The target is a protein from Hyphomicrobiales annotated as containing an M10 family metallopeptidase C-terminal domain, and the sequence here may be just one domain of it. The site is a largely helical patch, rich in alanine and leucine, with polar residues in the adjoining loops.

Target sequence: GEGDDVMTGGNGNDTFVFAAGFGKDTITDFSAGAGATDIVQFDHTIFADYAAVLAAAAQVGADTIITVDADNSLTLKNVSLSNLHQDDFRFVS

The binder is a 115-residue nanobody that starts as: QVQLQESGGGLVQAGGSLRLSCAASGSLVSVNPVTWYRQAPGKQREWVATMLASGLKMYASSVEGRFTLSRDNAKNTVYLQMNSLKPEDTAVYYCNLYRDYTPYWGQGTQVTVSS

In silico complex, binder last:
Amino acid sequence: GEGDDVMTGGNGNDTFVFAAGFGKDTITDFSAGAGATDIVQFDHTIFADYAAVLAAAAQVGADTIITVDADNSLTLKNVSLSNLHQDDFRFVS
Amino acid sequence: QVQLQESGGGLVQAGGSLRLSCAASGSLVSVNPVTWYRQAPGKQREWVATMLASGLKMYASSVEGRFTLSRDNAKNTVYLQMNSLKPEDTAVYYCNLYRDYTPYWGQGTQVTVSS
Repeated sequence: GEGDDVMTGGNGNDTFVFAAGFGKDTITDFSAGAGATDIVQFDHTIFADYAAVLAAAAQVGADTIITVDADNSLTLKNVSLSNLHQDDFRFVS
Repeated sequence: QVQLQESGGGLVQAGGSLRLSCAASGSLVSVNPVTWYRQAPGKQREWVATMLASGLKMYASSVEGRFTLSRDNAKNTVYLQMNSLKPEDTAVYYCNLYRDYTPYWGQGTQVTVSS
């Protein structure tokens, strides 16, 4: 949702959905990697594909931060950038 | 201002190798992500591999173990070494460079893998 959210999915397959203007959000327990059970879903107007996400991503300490602009970013706590996989993301119209 | 030129495509038999080059203007490959995409006739563009500015290399599952990225910062060039080529690798290969969240594209280079 809008606003700055901190989200915990817990165990299980989680989909975290982000539309334009989502604010500065944090996912505390994202499970990344090939065959991973968690998905970050972006409206395609934010990122068109996985390569666009990679271009916006940076390793900051233990975390991966995906930055759209000054007001909109997603922090994946304790996720190494090298562990991201295209299966972790979905892009919708 | 950003100019990209792919080269190194051609016709090769299955099992063969090609090395693609993506030459960028200026000193852009050392500080910006460079991505290879491919597009076969009648198909959507497919992500192949990305070289991040840090030097981290990431590959699509379909090419991992067969394709290898490298770069030469002095020549402002990213390379895609393609080994063990298969007919399904046949496509136009495009390089793409992101600068300030804006993608810039080359013209593409044709790769054709015959059986």

Numbering runs sequentially along each chain, with no antibody scheme applied. All structures and changes in binding described here are computed predictions, not measurements.

The starting nanobody uses all three CDRs plus framework residues: its Tyr37 hydrogen-bonds to target Asp49, its Trp47 rests against target Tyr50, Leu54 and Gln86, and its Ser61 hydrogen-bonds to target His85. Each trial makes one mutation in the binder and compares it with the baseline, meaning the best design so far.

## Trial 1: p.Leu56Ser

Binder Leu56, in CDR2, packs against target Leu81 and Ser82. The predicted effect of p.Leu56Ser is strongly unfavorable for binding, so the baseline stays.

The variant has no reliable docked arrangement. Serine is small and polar, and probably cannot replace the hydrophobic cover that leucine gives target Leu81.

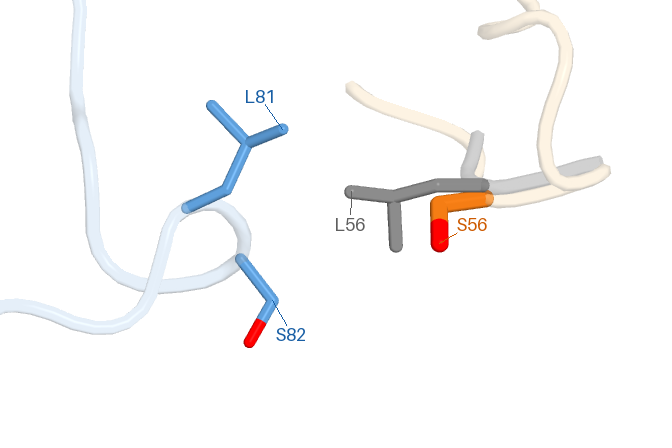
Close-up of p.Leu56Ser by target Leu81 and Ser82, with the old side chain in gray, the new one in orange and target residues in blue. Throughout, dashed lines are the polar contacts of just the one model drawn; a bond that most other predictions lack is treated as absent in the text.

## Trial 2: p.Tyr101His

In CDR3, binder Tyr101 lies against target Ala56. Comparing p.Tyr101His with the baseline on predicted binding, the advantage goes to the baseline by a wide margin, and tyrosine stays.

The complex can no longer be modelled with confidence. Histidine keeps a ring, but a shorter, more polar one, which may be a poor partner for an alanine methyl group.

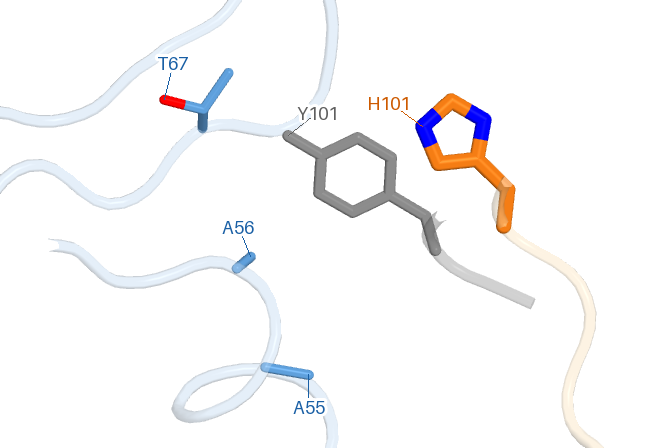
The p.Tyr101His variant laid onto the earlier design's pose, near target Ala55, Ala56 and Thr67.

## Trial 3: p.Met58Tyr

Binder Met58, in CDR2, touches target Leu54 and Leu84. If you make p.Met58Tyr, predicted binding goes down, so the mutation is dropped.

The nanobody docks differently, with the new tyrosine against target Val60 and Ile65. Perhaps the original leucine-lined spot cannot accommodate the ring together with its polar hydroxyl.

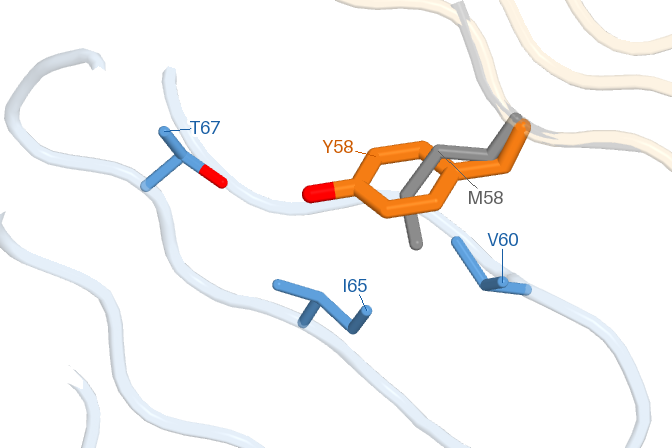
Close-up of p.Met58Tyr with the old binder laid onto the new pose, showing target Val60, Ile65 and Thr67.

## Trial 4: p.Tyr98Thr

Binder Tyr98, in CDR3, covers target Ala52 and Ala55. Set against the baseline, the p.Tyr98Thr variant comes out inferior in predicted binding and is not kept.

No dependable pose emerges. Threonine is short and branches close to the backbone, so it likely lacks the reach to lie across those helical alanines.

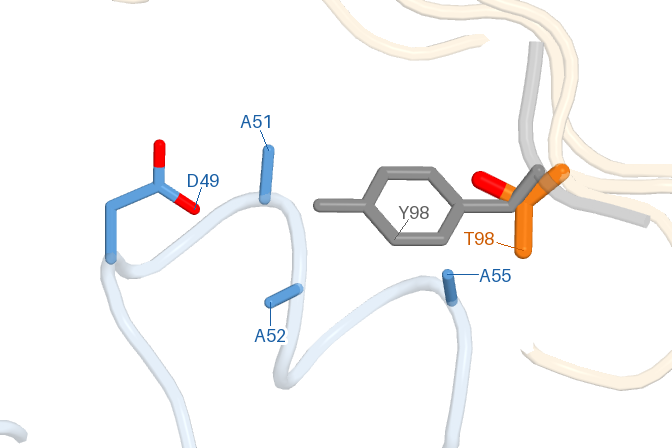
Close-up of p.Tyr98Thr with target Asp49, Ala51, Ala52 and Ala55.

## Trial 5: p.Tyr98Arg

Here the same binder tyrosine, resting on target Ala52 and Ala55, becomes arginine. The predicted effect of p.Tyr98Arg is favorable for binding, and this variant becomes the baseline.

Arg98 keeps both alanine contacts, adds target Ala51 and forms a salt bridge with target Asp49. Binder Tyr101 also gains a hydrogen bond to the backbone of target Thr67. Arginine seems to suit both features of this surface: its hydrocarbon stem can lie along the alanines while its positive tip meets the carboxylate.

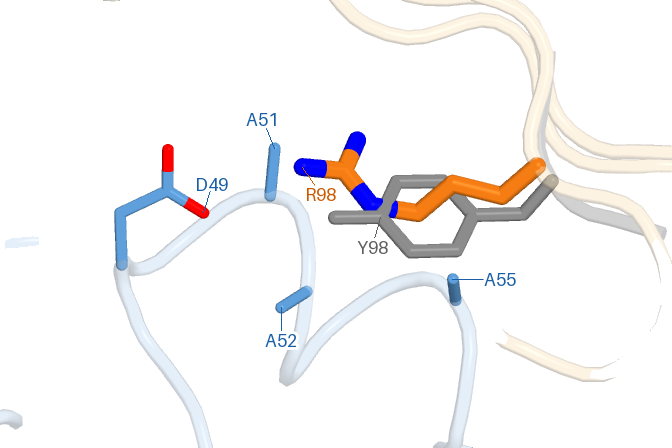
Close-up of p.Tyr98Arg with target Asp49, Ala51, Ala52 and Ala55.

## Trial 6: p.Leu56Val

Binder Leu56 still sits against target Leu81 and Ser82. Between p.Leu56Val and the baseline, predicted binding heavily favors the baseline, which is retained.

Valine makes no consistent contact with the target, and the hydrogen bond from binder Tyr101 to the target Thr67 backbone disappears. Valine is hydrophobic but one carbon shorter, which suggests that this position needs reach as well as nonpolar character.

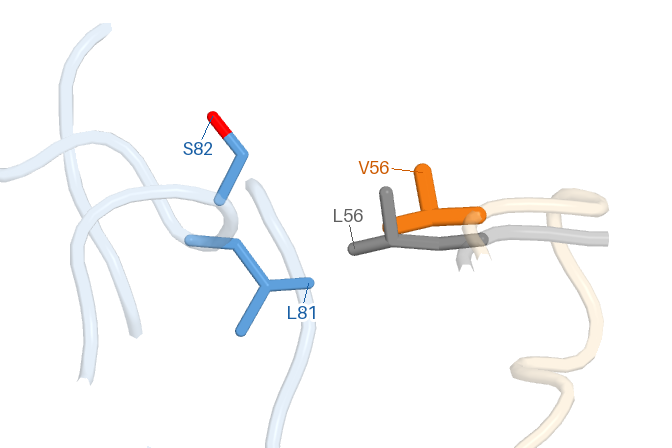
Close-up of p.Leu56Val with target Leu81 and Ser82.

## Trial 7: p.Thr50Ala

Binder Thr50, in CDR2, packs against target Leu54. Make p.Thr50Ala and binding is expected to fall sharply, so threonine stays.

Alanine has no lasting hold on the target, and other contacts rearrange. Binder Trp47 gains target Ala51 but loses Gln86, while binder Arg98 gains target Ala56 and a hydrogen bond to the Thr67 backbone. Binder Thr35 leaves target Ala51, and binder Ser61 loses its hydrogen bond to target His85. Threonine may act as a spacer that keeps the surrounding contacts aligned.

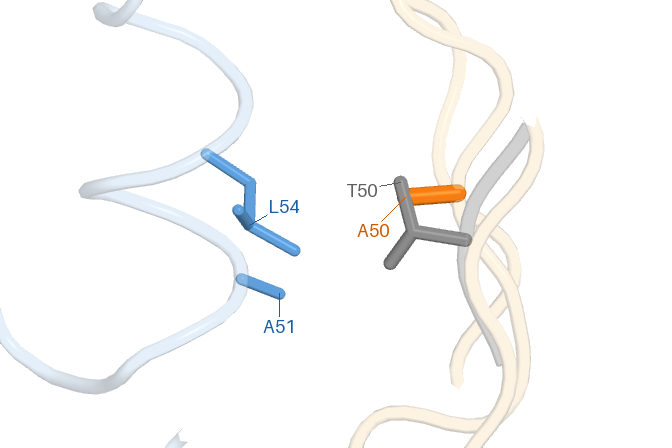
Close-up of p.Thr50Ala with target Ala51 and Leu54.

## Trial 8: p.Pro33Tyr

Binder Pro33, in CDR1, touches target Ala55. Judged against the baseline, the p.Pro33Tyr variant is far inferior in modelled binding and is discarded.

Its placement on the target is uncertain. Tyrosine may be too bulky for such a close approach to the helix, or the loop may depend on proline's rigidity. This one mutation cannot separate the two explanations.

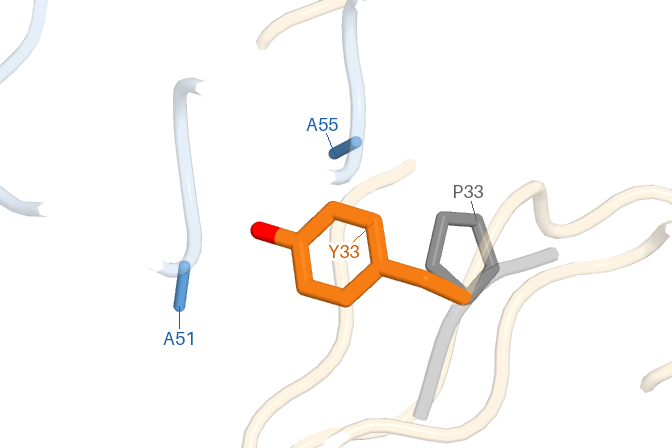
Close-up of p.Pro33Tyr with target Ala51 and Ala55.

## Trial 9: p.Thr50Tyr

This mutation puts an aromatic ring in place of binder Thr50, which contacts target Leu54. The computed effect of p.Thr50Tyr is very unfavorable for binding, leaving the baseline unchanged.

There is no trustworthy pose to inspect. Taken with the alanine result, this suggests a narrow size window, with alanine leaving a gap and tyrosine overfilling it.

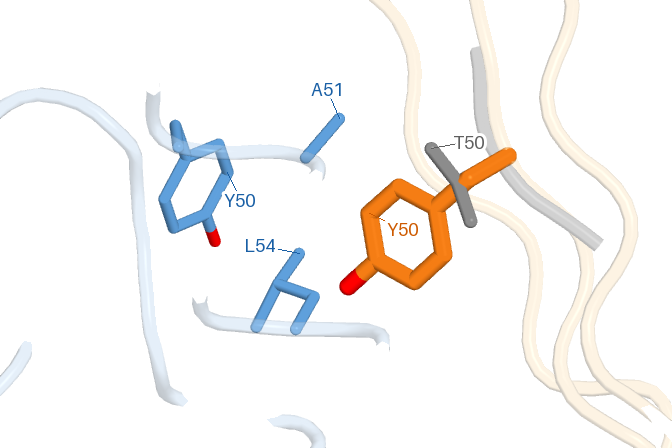
Close-up of binder p.Thr50Tyr with the target's Tyr50, Ala51 and Leu54.

## Trial 10: p.Leu56Tyr

Binder Leu56, the partner of target Leu81 and Ser82, now gets a larger side chain. In p.Leu56Tyr versus the baseline, the baseline has a large predicted binding advantage and stays.

The variant does not dock convincingly. Serine, valine and tyrosine have all fared badly here, so leucine probably offers a particular combination of length, shape and hydrophobicity that extra bulk cannot replace.

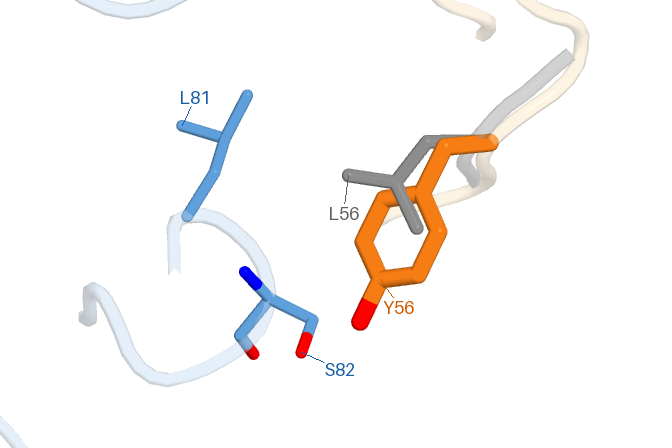
The p.Leu56Tyr variant laid onto the earlier design's pose, near target Leu81 and Ser82.

## Trial 11: p.Arg98Met

Binder Arg98 pairs with target Asp49 and lies along Ala51, Ala52 and Ala55. If you make p.Arg98Met, predicted binding drops steeply, so arginine is kept.

No well-defined complex is predicted. Methionine is long and flexible but cannot form a salt bridge, which suggests that a nonpolar chain over the alanines is not enough.

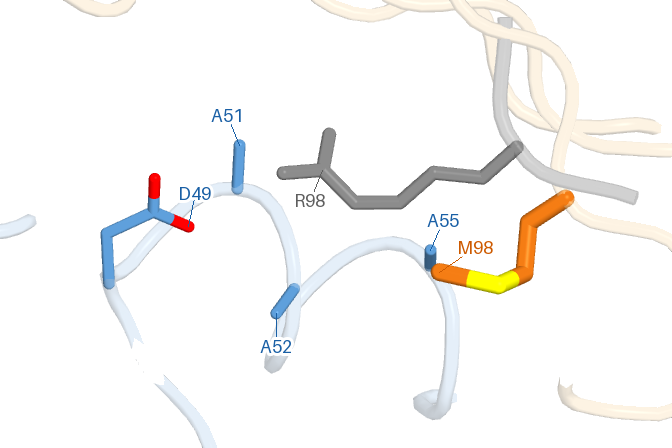
Close-up of p.Arg98Met with target Asp49, Ala51, Ala52 and Ala55.

## Trial 12: p.Leu52Tyr

In the current baseline, binder Leu52 of CDR2 packs against target Leu54. The p.Leu52Tyr variant proves much inferior to the baseline in predicted binding and goes no further.

The docking is too uncertain to assign new contacts. A plausible reading is that a long, flat ring with a hydroxyl fits poorly where two leucines had nested together.

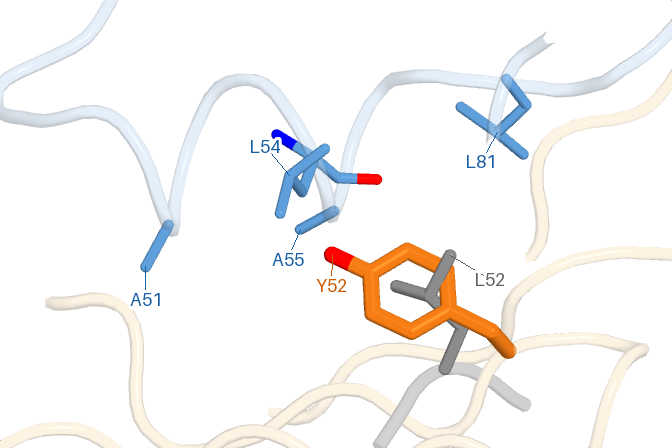
Close-up of p.Leu52Tyr with target Ala51, Leu54, Ala55 and Leu81.

## Trial 13: p.Met58Val

Binder Met58 now contacts target Leu54 and Ser82. The modelled effect of p.Met58Val is highly unfavorable for binding, and the baseline stands.

The variant finds no credible pose. Valine preserves hydrophobicity but gives up length, so it probably falls short of the surface that methionine reaches.

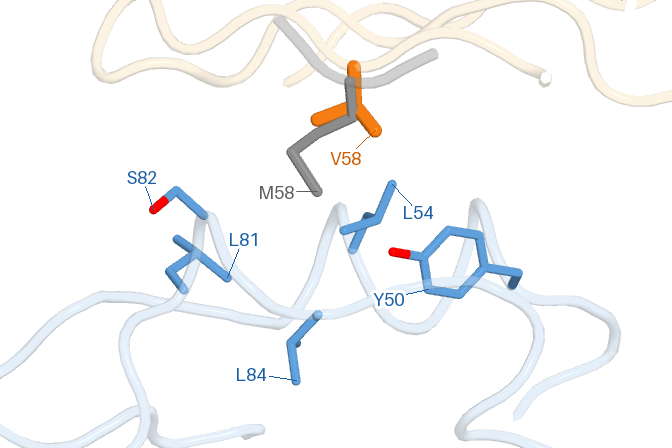
Close-up of p.Met58Val with target Tyr50, Leu54, Leu81, Ser82 and Leu84.

## Trial 14: p.Tyr101Trp

Binder Tyr101 touches target Ala56 and hydrogen-bonds to the backbone of target Thr67. Weighing p.Tyr101Trp against the baseline, predicted binding is far better for the baseline, so tyrosine remains.

Tryptophan still contacts target Ala56, but the hydrogen bond is gone. Its ring NH presumably cannot stand in for the tyrosine hydroxyl. Histidine did badly even before that bond appeared, so the shape of the tyrosine ring probably matters too.

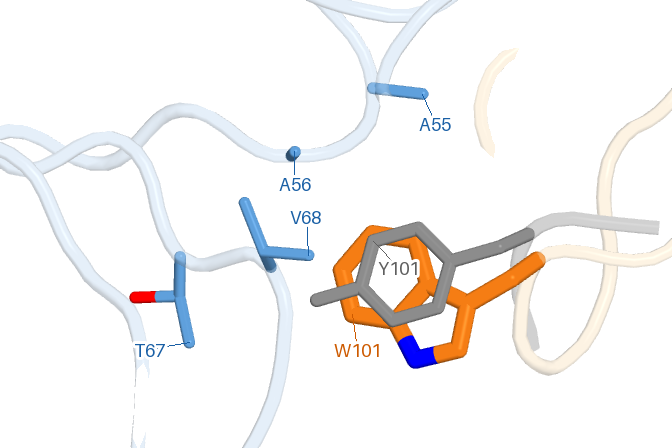
Close-up of p.Tyr101Trp with target Ala55, Ala56, Thr67 and Val68.

## Trial 15: p.Met58Phe

Binder Met58, against target Leu54 and Ser82, is exchanged for phenylalanine. Make p.Met58Phe and predicted binding goes up, so the new baseline carries Phe58 together with Arg98.

The ring keeps both contacts and adds target Leu81, while the backbone of binder Ser61 gains a hydrogen bond to target Gln86. Phenylalanine likely fills the space by the two leucines more completely. The contrast with tyrosine suggests that a hydroxyl is unwelcome, although tyrosine was tried before Arg98 was in place.

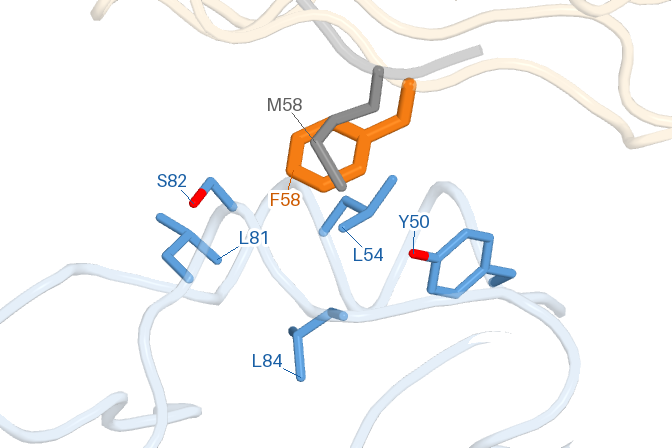
Close-up of p.Met58Phe with target Tyr50, Leu54, Leu81, Ser82 and Leu84.

## Trial 16: p.Phe58Trp

Binder Phe58 spans target Leu54, Leu81 and Ser82. Set beside the baseline, the p.Phe58Trp variant is greatly inferior in computed binding, and phenylalanine stays.

The prediction does not settle on a reliable complex. The double ring probably exceeds the available room, in a spot that seems to want a fairly large, wholly nonpolar side chain.

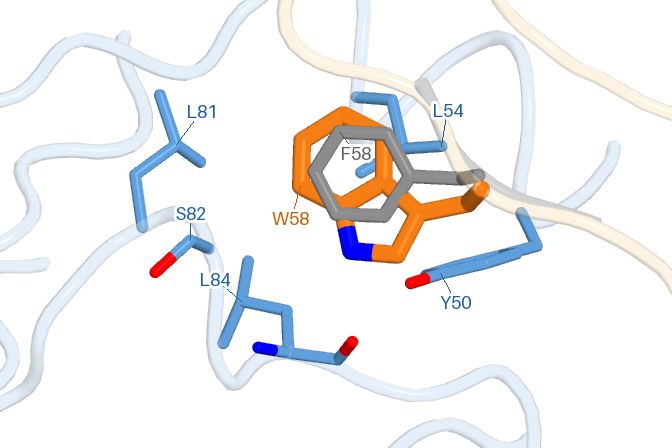
The p.Phe58Trp variant laid onto the earlier design's pose, near target Tyr50, Leu54, Leu81, Ser82 and Leu84.

## Trial 17: p.Leu52Lys

In this baseline, binder Leu52 touches both Leu54 and Leu81 of the target. The expected effect of p.Leu52Lys is strongly unfavorable for binding, so it is not carried forward.

Confidence in the pose is lost. Lysine would bring a charge into a hydrophobic patch, where shedding water is costly. Along with the tyrosine result, this points to a need for a compact, nonpolar residue.

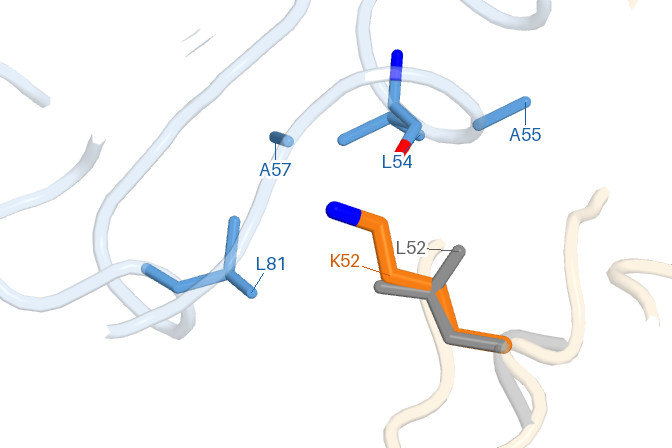
The p.Leu52Lys variant laid onto the earlier design's pose, near target Leu54, Ala55, Ala57 and Leu81.

## Trial 18: p.Arg98Gln

Binder Arg98 holds its salt bridge to target Asp49 and its contacts with Ala51, Ala52 and Ala55. For p.Arg98Gln versus the baseline, the predicted binding advantage lies overwhelmingly with the baseline, and arginine stays.

Glutamine only grazes target Ala52 and Ala55. Elsewhere, binder Tyr37 stops packing against target Asp49, binder Leu52 loses target Leu81, and binder Leu56 loses target Ser82. Glutamine is shorter and neutral, so arginine's reach and charge together appear to steady the wider interface.

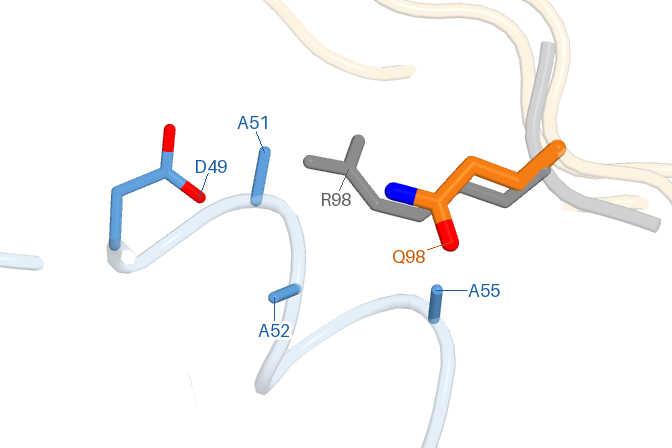
Close-up of p.Arg98Gln with target Asp49, Ala51, Ala52 and Ala55.

## The resulting design

The best design overall carries p.Met58Phe and p.Tyr98Arg. Its predicted binding is far better than the starting nanobody's, and its interface is modelled with confidence.

Final sequence: QVQLQESGGGLVQAGGSLRLSCAASGSLVSVNPVTWYRQAPGKQREWVATMLASGLKFYASSVEGRFTLSRDNAKNTVYLQMNSLKPEDTAVYYCNLRRDYTPYWGQGTQVTVSS

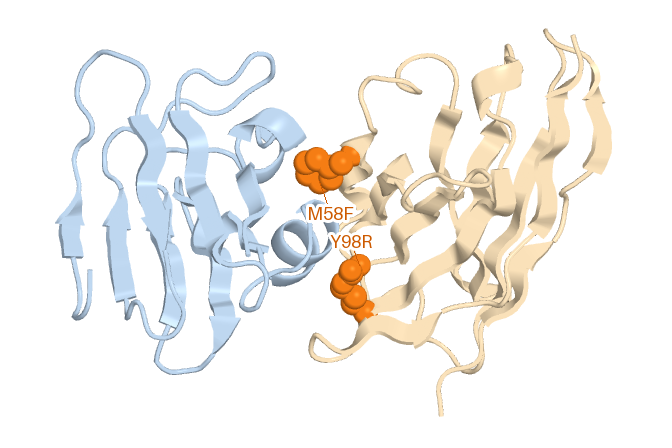
The whole final complex, with the target in pale blue, the binder in pale orange and the side chains that differ from the start as orange spheres.

## What this target wants

The predictions favor closely fitted nonpolar side chains over target Leu54, Leu81 and Ser82. On the binder, that means phenylalanine at 58 and leucines at 52 and 56, with a modest threonine at 50 beside them.

Along the target's alanine-rich helix, they favor a long, positively charged residue at binder position 98, where arginine covers Ala51, Ala52 and Ala55 and pairs with Asp49. Compact binder Pro33 suits target Ala55, and binder Tyr101 combines packing on target Ala56 with a hydrogen bond to the Thr67 backbone. Binder Thr35, Tyr37, Trp47 and Ser61 also make contacts, but none was mutated, so their importance is untested.

The predictions argue against shortening binder positions 50, 56 or 58, putting tyrosine at 33, 50, 52, 56 or 58, and enlarging 58 to tryptophan. They also disfavor lysine at 52, a neutral replacement for Arg98, and histidine or tryptophan at 101.